Fitting a nanobody to a SnoaL-like protein

This site on a SnoaL-like domain-containing protein from Actinomycetes posed a mixed chemical problem. Phenylalanines and valines on its strands offered greasy surface, while a helical stretch set glycine and alanines beside charged and amide side chains. A binder had to cover the nonpolar parts without leaving polar groups buried and unpaired.

Target sequence: MTSTTTVIDRLVEAINAHDLDAIETCFAPGYSVTTPAHPARSFTGRENVRRNWEGILAAHPTVYARAESRVHSGDEIWAEWEYTSDVGEHGQFWFRGVAITVISQGVIESARFYVEPVDTEGSPVRW

Starting nanobody (VHH): QVQLQESGGGLVQPGGSLRLSCAASGTILSDNVVGWYRQAPGKERELVASIFIFGMASYAESVEGRFTISRDNVKNTLYLQMNSLKPEDTAMYYCRDFNSKSWGQGTQVTVSS

The two are predicted to dock like this:
Amino acid sequence: MTSTTTVIDRLVEAINAHDLDAIETCFAPGYSVTTPAHPARSFTGRENVRRNWEGILAAHPTVYARAESRVHSGDEIWAEWEYTSDVGEHGQFWFRGVAITVISQGVIESARFYVEPVDTEGSPVRW
Amino acid sequence: QVQLQESGGGLVQPGGSLRLSCAASGTILSDNVVGWYRQAPGKERELVASIFIFGMASYAESVEGRFTISRDNVKNTLYLQMNSLKPEDTAMYYCRDFNSKSWGQGTQVTVSS
Repeated sequence: MTSTTTVIDRLVEAINAHDLDAIETCFAPGYSVTTPAHPARSFTGRENVRRNWEGILAAHPTVYARAESRVHSGDEIWAEWEYTSDVGEHGQFWFRGVAITVISQGVIESARFYVEPVDTEGSPVRW
Repeated sequence: QVQLQESGGGLVQPGGSLRLSCAASGTILSDNVVGWYRQAPGKERELVASIFIFGMASYAESVEGRFTISRDNVKNTLYLQMNSLKPEDTAMYYCRDFNSKSWGQGTQVTVSS
């Protein structure tokens, strides 16, 4: 098991192929996710992952993802994610952050997300 | 059957603010990716803002920093807070549910001195 291919690799490929079926299969049926900085956003069910990506791809058809700087810790993979789209008629979809995924039986069983929109201009605080 | 109804448009002076609402029935907005489009006279509809299931939002460059998309899951309502309005923001504004591919009827925003 030299495994240069992880479920994270499969997920990145599935997102970049815009393949909703492949995206969904990267997750356990009972998948759960939390967003600790925004705890009210937590959800369960891999079908909601599919619904989220269906909507994202419809709104931003040039979106692609990458997962870099991976660290394995027990059953967890910590990765720096980036999601981006072309700047154009739809505006730019551009987010970066860390996702911590718990892997079991070759699929993502749960995750903790710390993802923020990218701000290159240091936008002032709005009143 | 999914129904989306916008409200809150009107006439406002440059620099002013408006808050648009989109009430939904037949769908649960918090389960879906939803957003706002606008269409100025003689132009194509353009995506203004989207909000995703995790609550992250995306904005067109022309409105970044001035507009804020949000939703109230209890009321099943999507909002667009528009600040520092400019004449080029004049348009019909439409609510969109990207998962059901549904549109609202639109609400007019007119920014003039």

All structures and binding outcomes here were computed rather than measured. Residues are numbered sequentially along each chain, not by an antibody scheme. Every change was made to the binder, and each design was built from and compared with the best so far, called the reference.

Design 1 combined F54→L in CDR2 with N99→T in CDR3, and predicted binding deteriorated sharply. F54 had rested against target V33, F43 and F113, with a backbone hydrogen bond to R41. N99 had hydrogen-bonded to target E54 and the backbone of R51. The variant had no reliable pose, and this design alone could not separate the two changes.

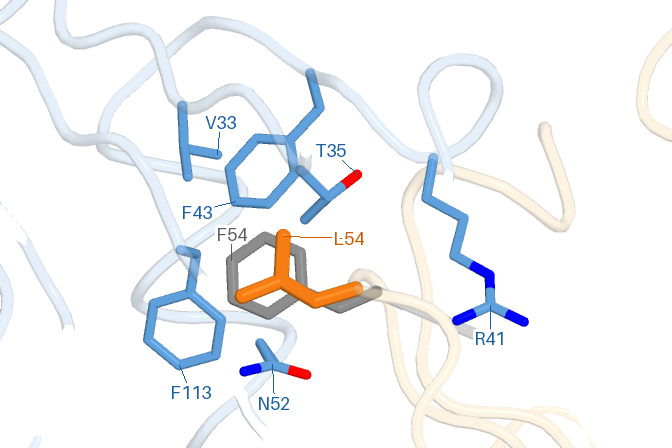
F54→L near target V33, F43 and F113, with the old side chain in gray, the new one in orange and target residues in blue. In every panel, a dashed line is a polar contact in that particular model; a bond that most other predictions lack is treated as absent in the text.

With S58→R in CDR2, the predicted affinity of design 2 fell steeply. The serine had hydrogen-bonded to the backbone of target Q92. A long, charged arginine may not have fitted the same space, though the modelled complex was too uncertain to show this.

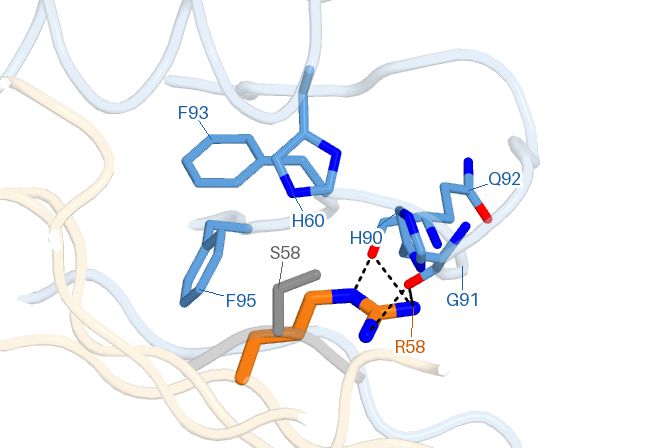
S58→R beside target H60, Q92 and F93.

Design 3 carried F98→T in CDR3, and the computed verdict was strongly destabilizing for binding. The ring had covered target G55, A58 and A59, small residues that leave a helix face open to a flat side chain. No dependable pose emerged, but threonine was probably too short to replace that cover.

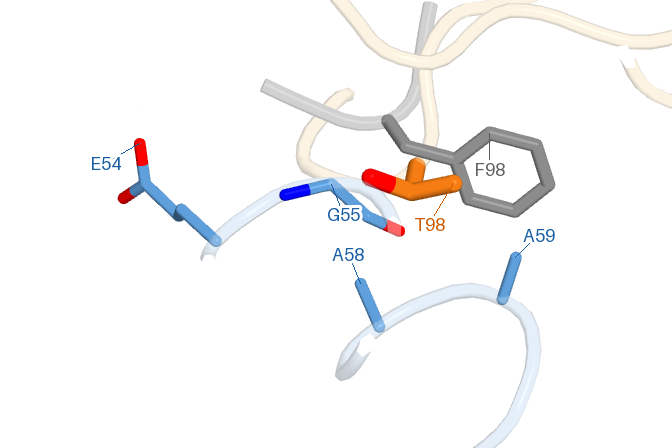
F98→T, laid onto the reference pose, by target G55, A58 and A59.

In the modelled complex, design 4, with I53→E in CDR2, bound far less favorably than the reference. Isoleucine had lain against target F43, R51 and N52, its backbone hydrogen-bonded to N52. Glutamate could in principle pair with that arginine, but no clear pose formed, suggesting that nonpolar fit mattered more.

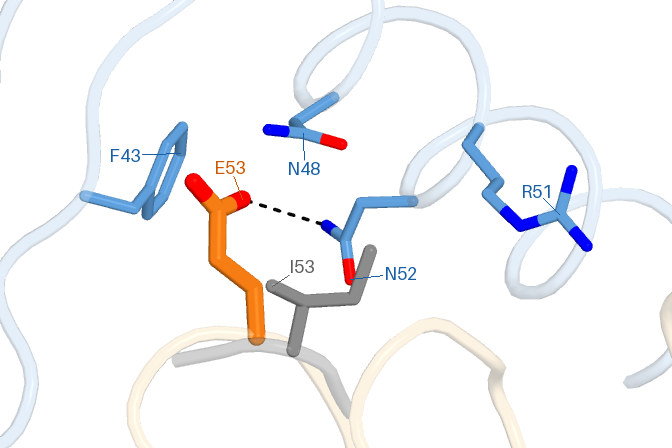
I53→E among target F43, R51 and N52.

The model indicated that S50→R in CDR2, design 5, greatly weakened the interface. Serine had only grazed target H60, so there was little contact to lose. Added bulk or charge was the likelier cause, although the arginine could not be placed with confidence.

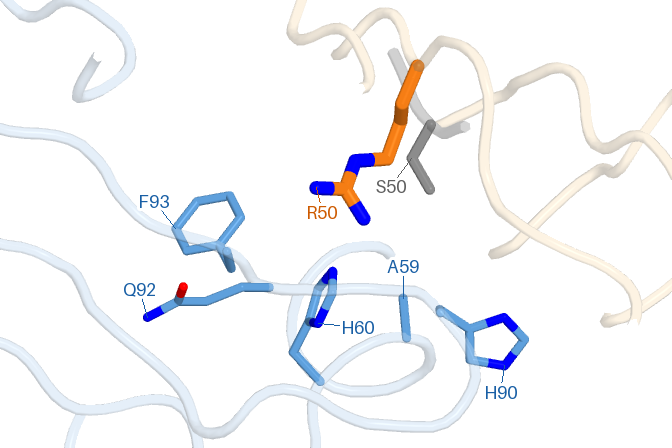
S50→R near target A59, H60 and F93.

For design 6, pairing V33→I in CDR1 with S58→N in CDR2, the takeaway was much poorer predicted binding. Binder V33 had sat against target N52 and G55, and S58 had bonded to the target Q92 backbone. Both replacements were larger, but without a trustworthy pose neither could be singled out.

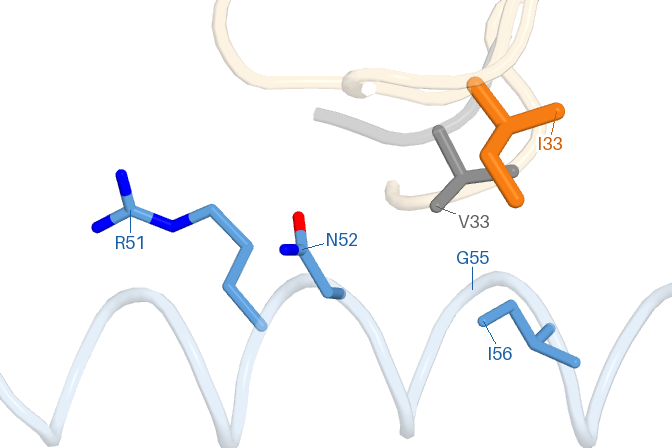
Binder V33→I next to target N52, G55 and I56.

With F54→L in CDR2 and S100→T in CDR3, the predicted affinity of design 7 rose substantially. Leucine stayed against target F43 and F113 but lacked the contact with target V33 and the backbone bond to R41. Binder N99 also lost its bond to target E54, and position 100 made no steady contact before or after. These contacts did not explain the gain, and neither change was tested alone. Both were carried into the new reference.

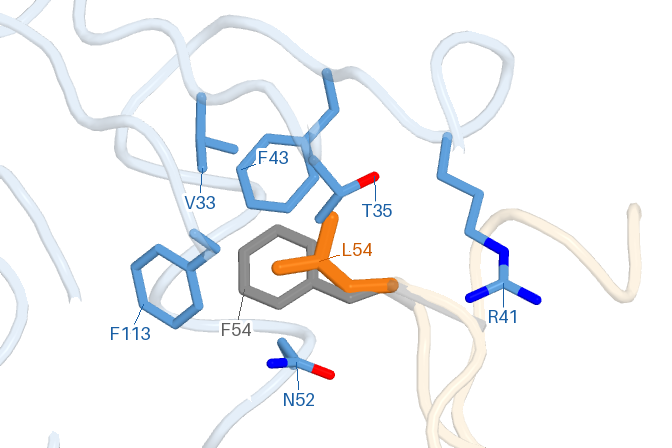
F54→L with target V33, R41, F43 and F113.

Design 8 made N99→T by itself, a change computed to be severely destabilizing for binding. The asparagine had still bonded to the backbone of target R51, which the shorter, branched threonine perhaps could not reach. No reliable pose was found. In hindsight, this change could have accounted for the loss in design 1.

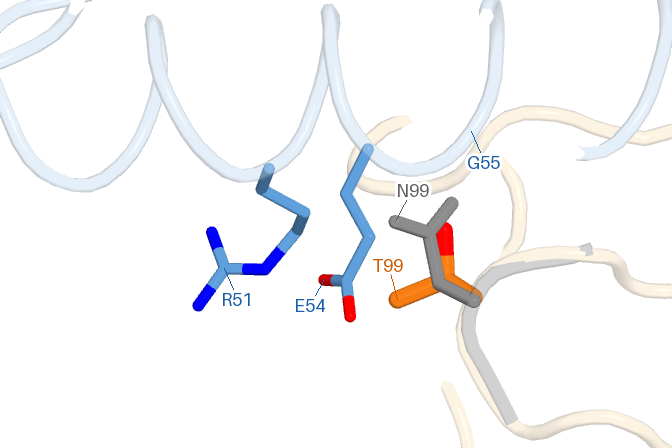
N99→T, laid onto the reference pose, by target R51, E54 and G55.

Design 9, with M56→L in CDR2, was modelled to bind more favorably than the reference. Leucine met the same target strand residues as methionine, F95 and V115, and binder L54 picked up a contact with target S42. Having fewer rotatable bonds, leucine may have covered this patch at a lower cost in flexibility. The change was kept.

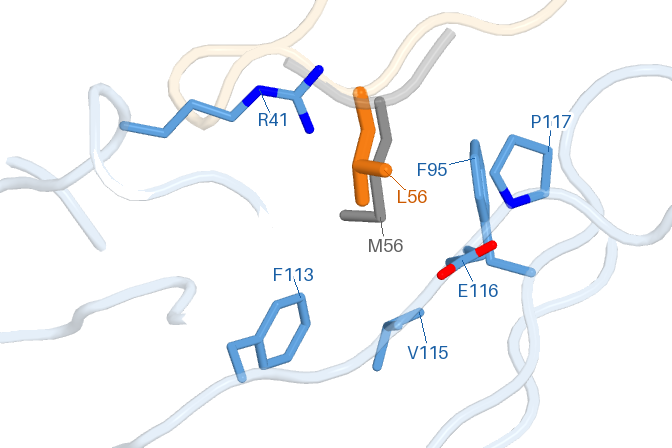
M56→L facing target F95, F113 and V115.

According to the model, S58→F in design 10 weakened the interface badly. In this reference, serine hydrogen-bonded to target H60. The ring replaced that bond with packing against H60, Q92 and F93. Binder E46 and E61 gained bonds to target H90, while binder L47 lost its backbone bond to target Q92 and L54 left target S42. Such scattered effects suggested that the ring had shifted the binder into a poorer fit.

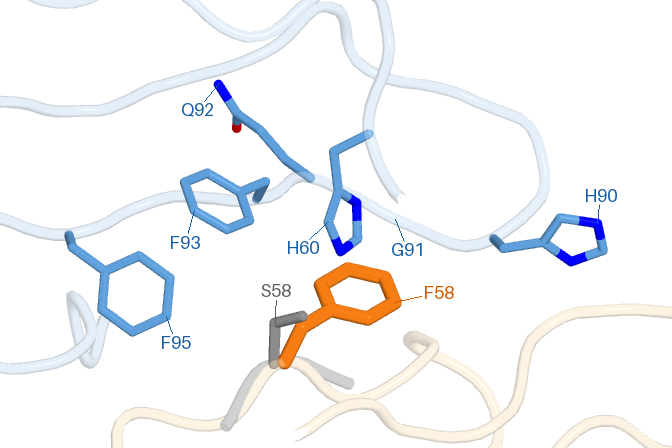
S58→F beside target H60, H90, Q92 and F93.

The takeaway for F52→T in CDR2, design 11, was that predicted binding improved. Phenylalanine had touched target I56, H60, F93 and F95, and threonine retained only I56 and F93. Binder L54 also lost target S42. However, binder D31 gained a backbone bond to target R51, N99 settled against that arginine, and S58 reached target F93. The smaller residue may have let the surrounding loops seat better. This design became the reference.

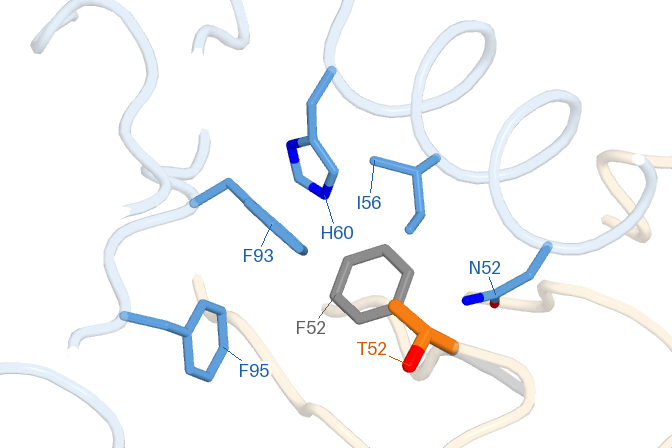
F52→T among target I56, H60, F93 and F95.

With N99→S, the expected affinity of design 12 dropped far below the reference. Serine still touched target R51 but made no bond to its backbone, and binder D31 lost its bond to R51 too. Together with the threonine result, this suggested that a short hydroxyl side chain could not stand in for the amide.

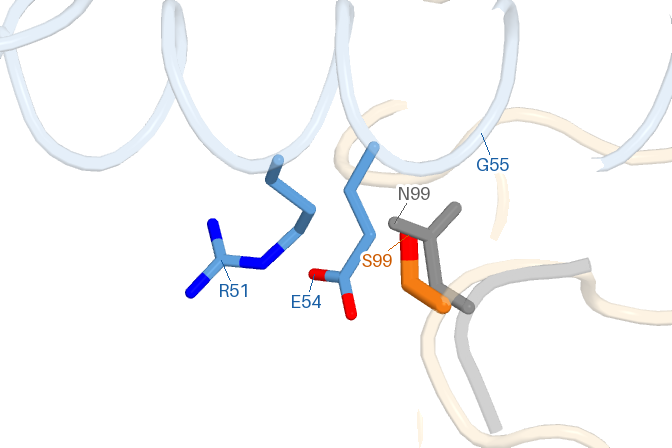
N99→S near target R51, E54 and G55.

Design 13 introduced F98→D, and the computed verdict was destabilizing for binding. Aspartate kept target G55 and A59 but lost A58. Also gone were the bonds from binder D31 to target R51 and from binder S50 to target H60, along with the packing of N99 on R51. Like threonine, a small polar residue seemed a poor cover for this nonpolar helix face.

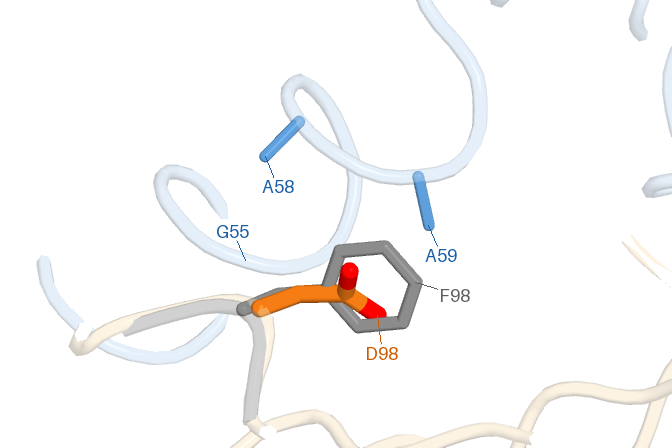
F98→D over target G55, A58 and A59.

In the computed complex, design 14, with T52→W, bound much less favorably than the reference. Tryptophan kept target I56 and F93 and reached Y83, but binder D31 lost its backbone bond to target R51. Threonine had now outperformed two aromatics here, consistent with a large ring hindering the fit of neighboring residues.

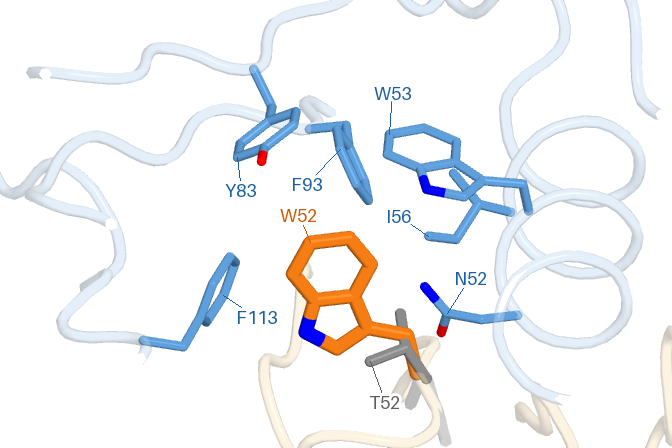
T52→W among target I56, Y83 and F93.

The model suggested that Y59→I in CDR2, design 15, left the interface about as strong as before. Either side chain only brushed target Q92, which probably explained the indifference. Binder S58 traded its bond with target H60 for one to the Q92 backbone. The change was not kept.

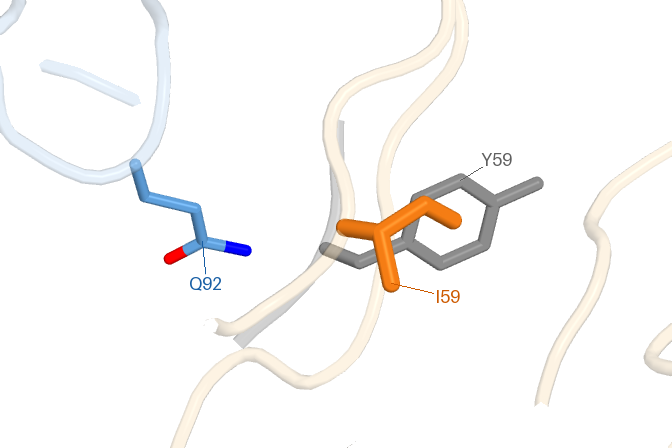
Y59→I beside target Q92.

For binder V33→I alone, design 16, predicted binding deteriorated greatly. Isoleucine kept target N52 and G55 and added I56, but binder L54 lost target V33, and N99 no longer lay against target R51. One extra carbon against the helix may have propped the surfaces apart. This change could also have sufficed for the loss in design 6, leaving the effect of S58→N unknown.

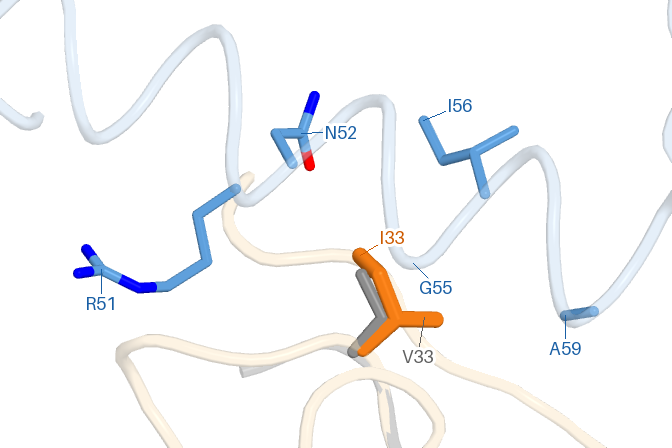
Binder V33→I facing target N52, G55 and I56.

With D31→S in CDR1, the modelled affinity of design 17 fell sharply. The backbone bond to target R51 gave way to glancing contacts with N48 and R51, while binder framework residue L47 gained contact with target H90. Serine has the same backbone, so the effect was presumably indirect. Aspartate may have shaped the loop or attracted the arginine through its negative charge.

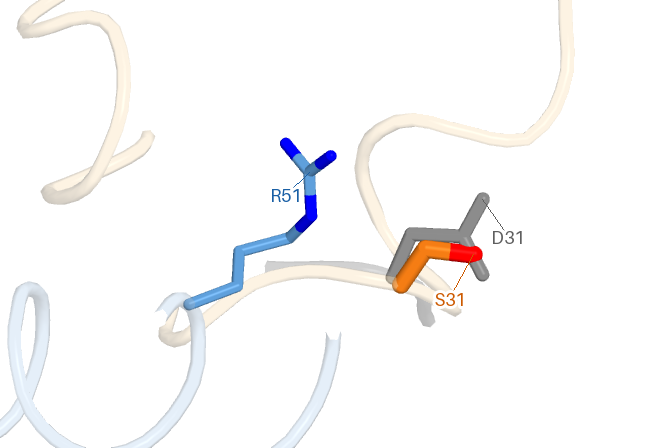
D31→S beside target R51.

Design 18 carried I53→W, which was predicted to be strongly destabilizing for binding. Tryptophan touched target F43, N48 and N52 and hydrogen-bonded to N52, but lacked isoleucine's backbone bond and its contact with R51. Binder V33 exchanged target N52 for I56, and L47 reached target H90, while L54 and N99 lost their packing on target V33 and R51, respectively. Taken with the glutamate result, this implied that both size and nonpolar character mattered here.

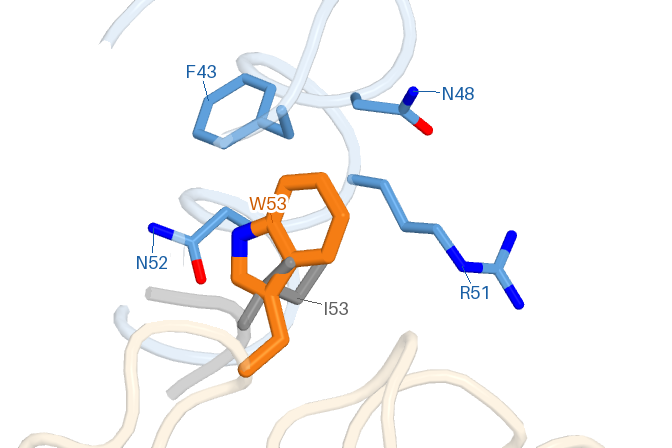
I53→W among target F43, N48, R51 and N52.

The best overall was design 11, which carried F52→T, F54→L, M56→L and S100→T and was predicted to bind far better than the starting nanobody.

Final sequence: QVQLQESGGGLVQPGGSLRLSCAASGTILSDNVVGWYRQAPGKERELVASITILGLASYAESVEGRFTISRDNVKNTLYLQMNSLKPEDTAMYYCRDFNTKSWGQGTQVTVSS

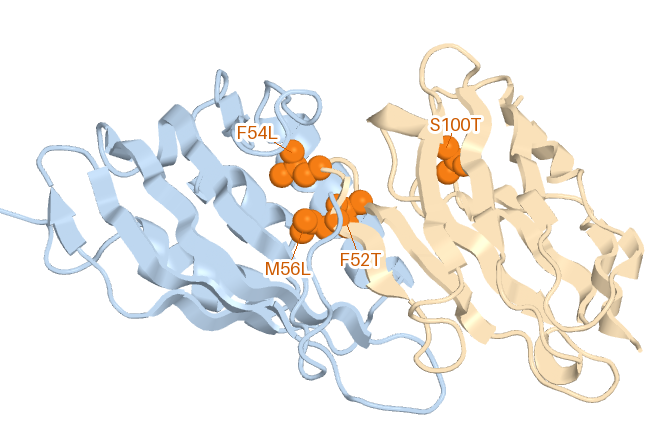
The final complex, with the target in pale blue, the binder in pale orange and side chains that differ from the start as orange spheres.

The predictions favored a CDR2 with medium-sized aliphatic side chains: I53 against target F43, R51 and N52, L54 against target V33, F43 and F113, and L56 against target F95 and V115. The support for L54 came only in combination with T100. Compact residues were preferred nearby, with binder V33 on target N52 and G55, T52 on target I56 and F93, and S50 and S58 both hydrogen-bonded to target H60. An aromatic ring was favored at binder position 98, over target G55, A58 and A59, as were aspartate at 31 and asparagine at 99 to hold target R51.

The predictions argued against added bulk at binder positions 33, 50, 52 and 58, a negative charge or large ring at 53, small polar residues at 98, and short hydroxyl side chains at 31 or 99. Larger residues often reached more of the target yet fared worse, so the favored binder covered the nonpolar patches while keeping its hydrogen bonds to target R51 and N52.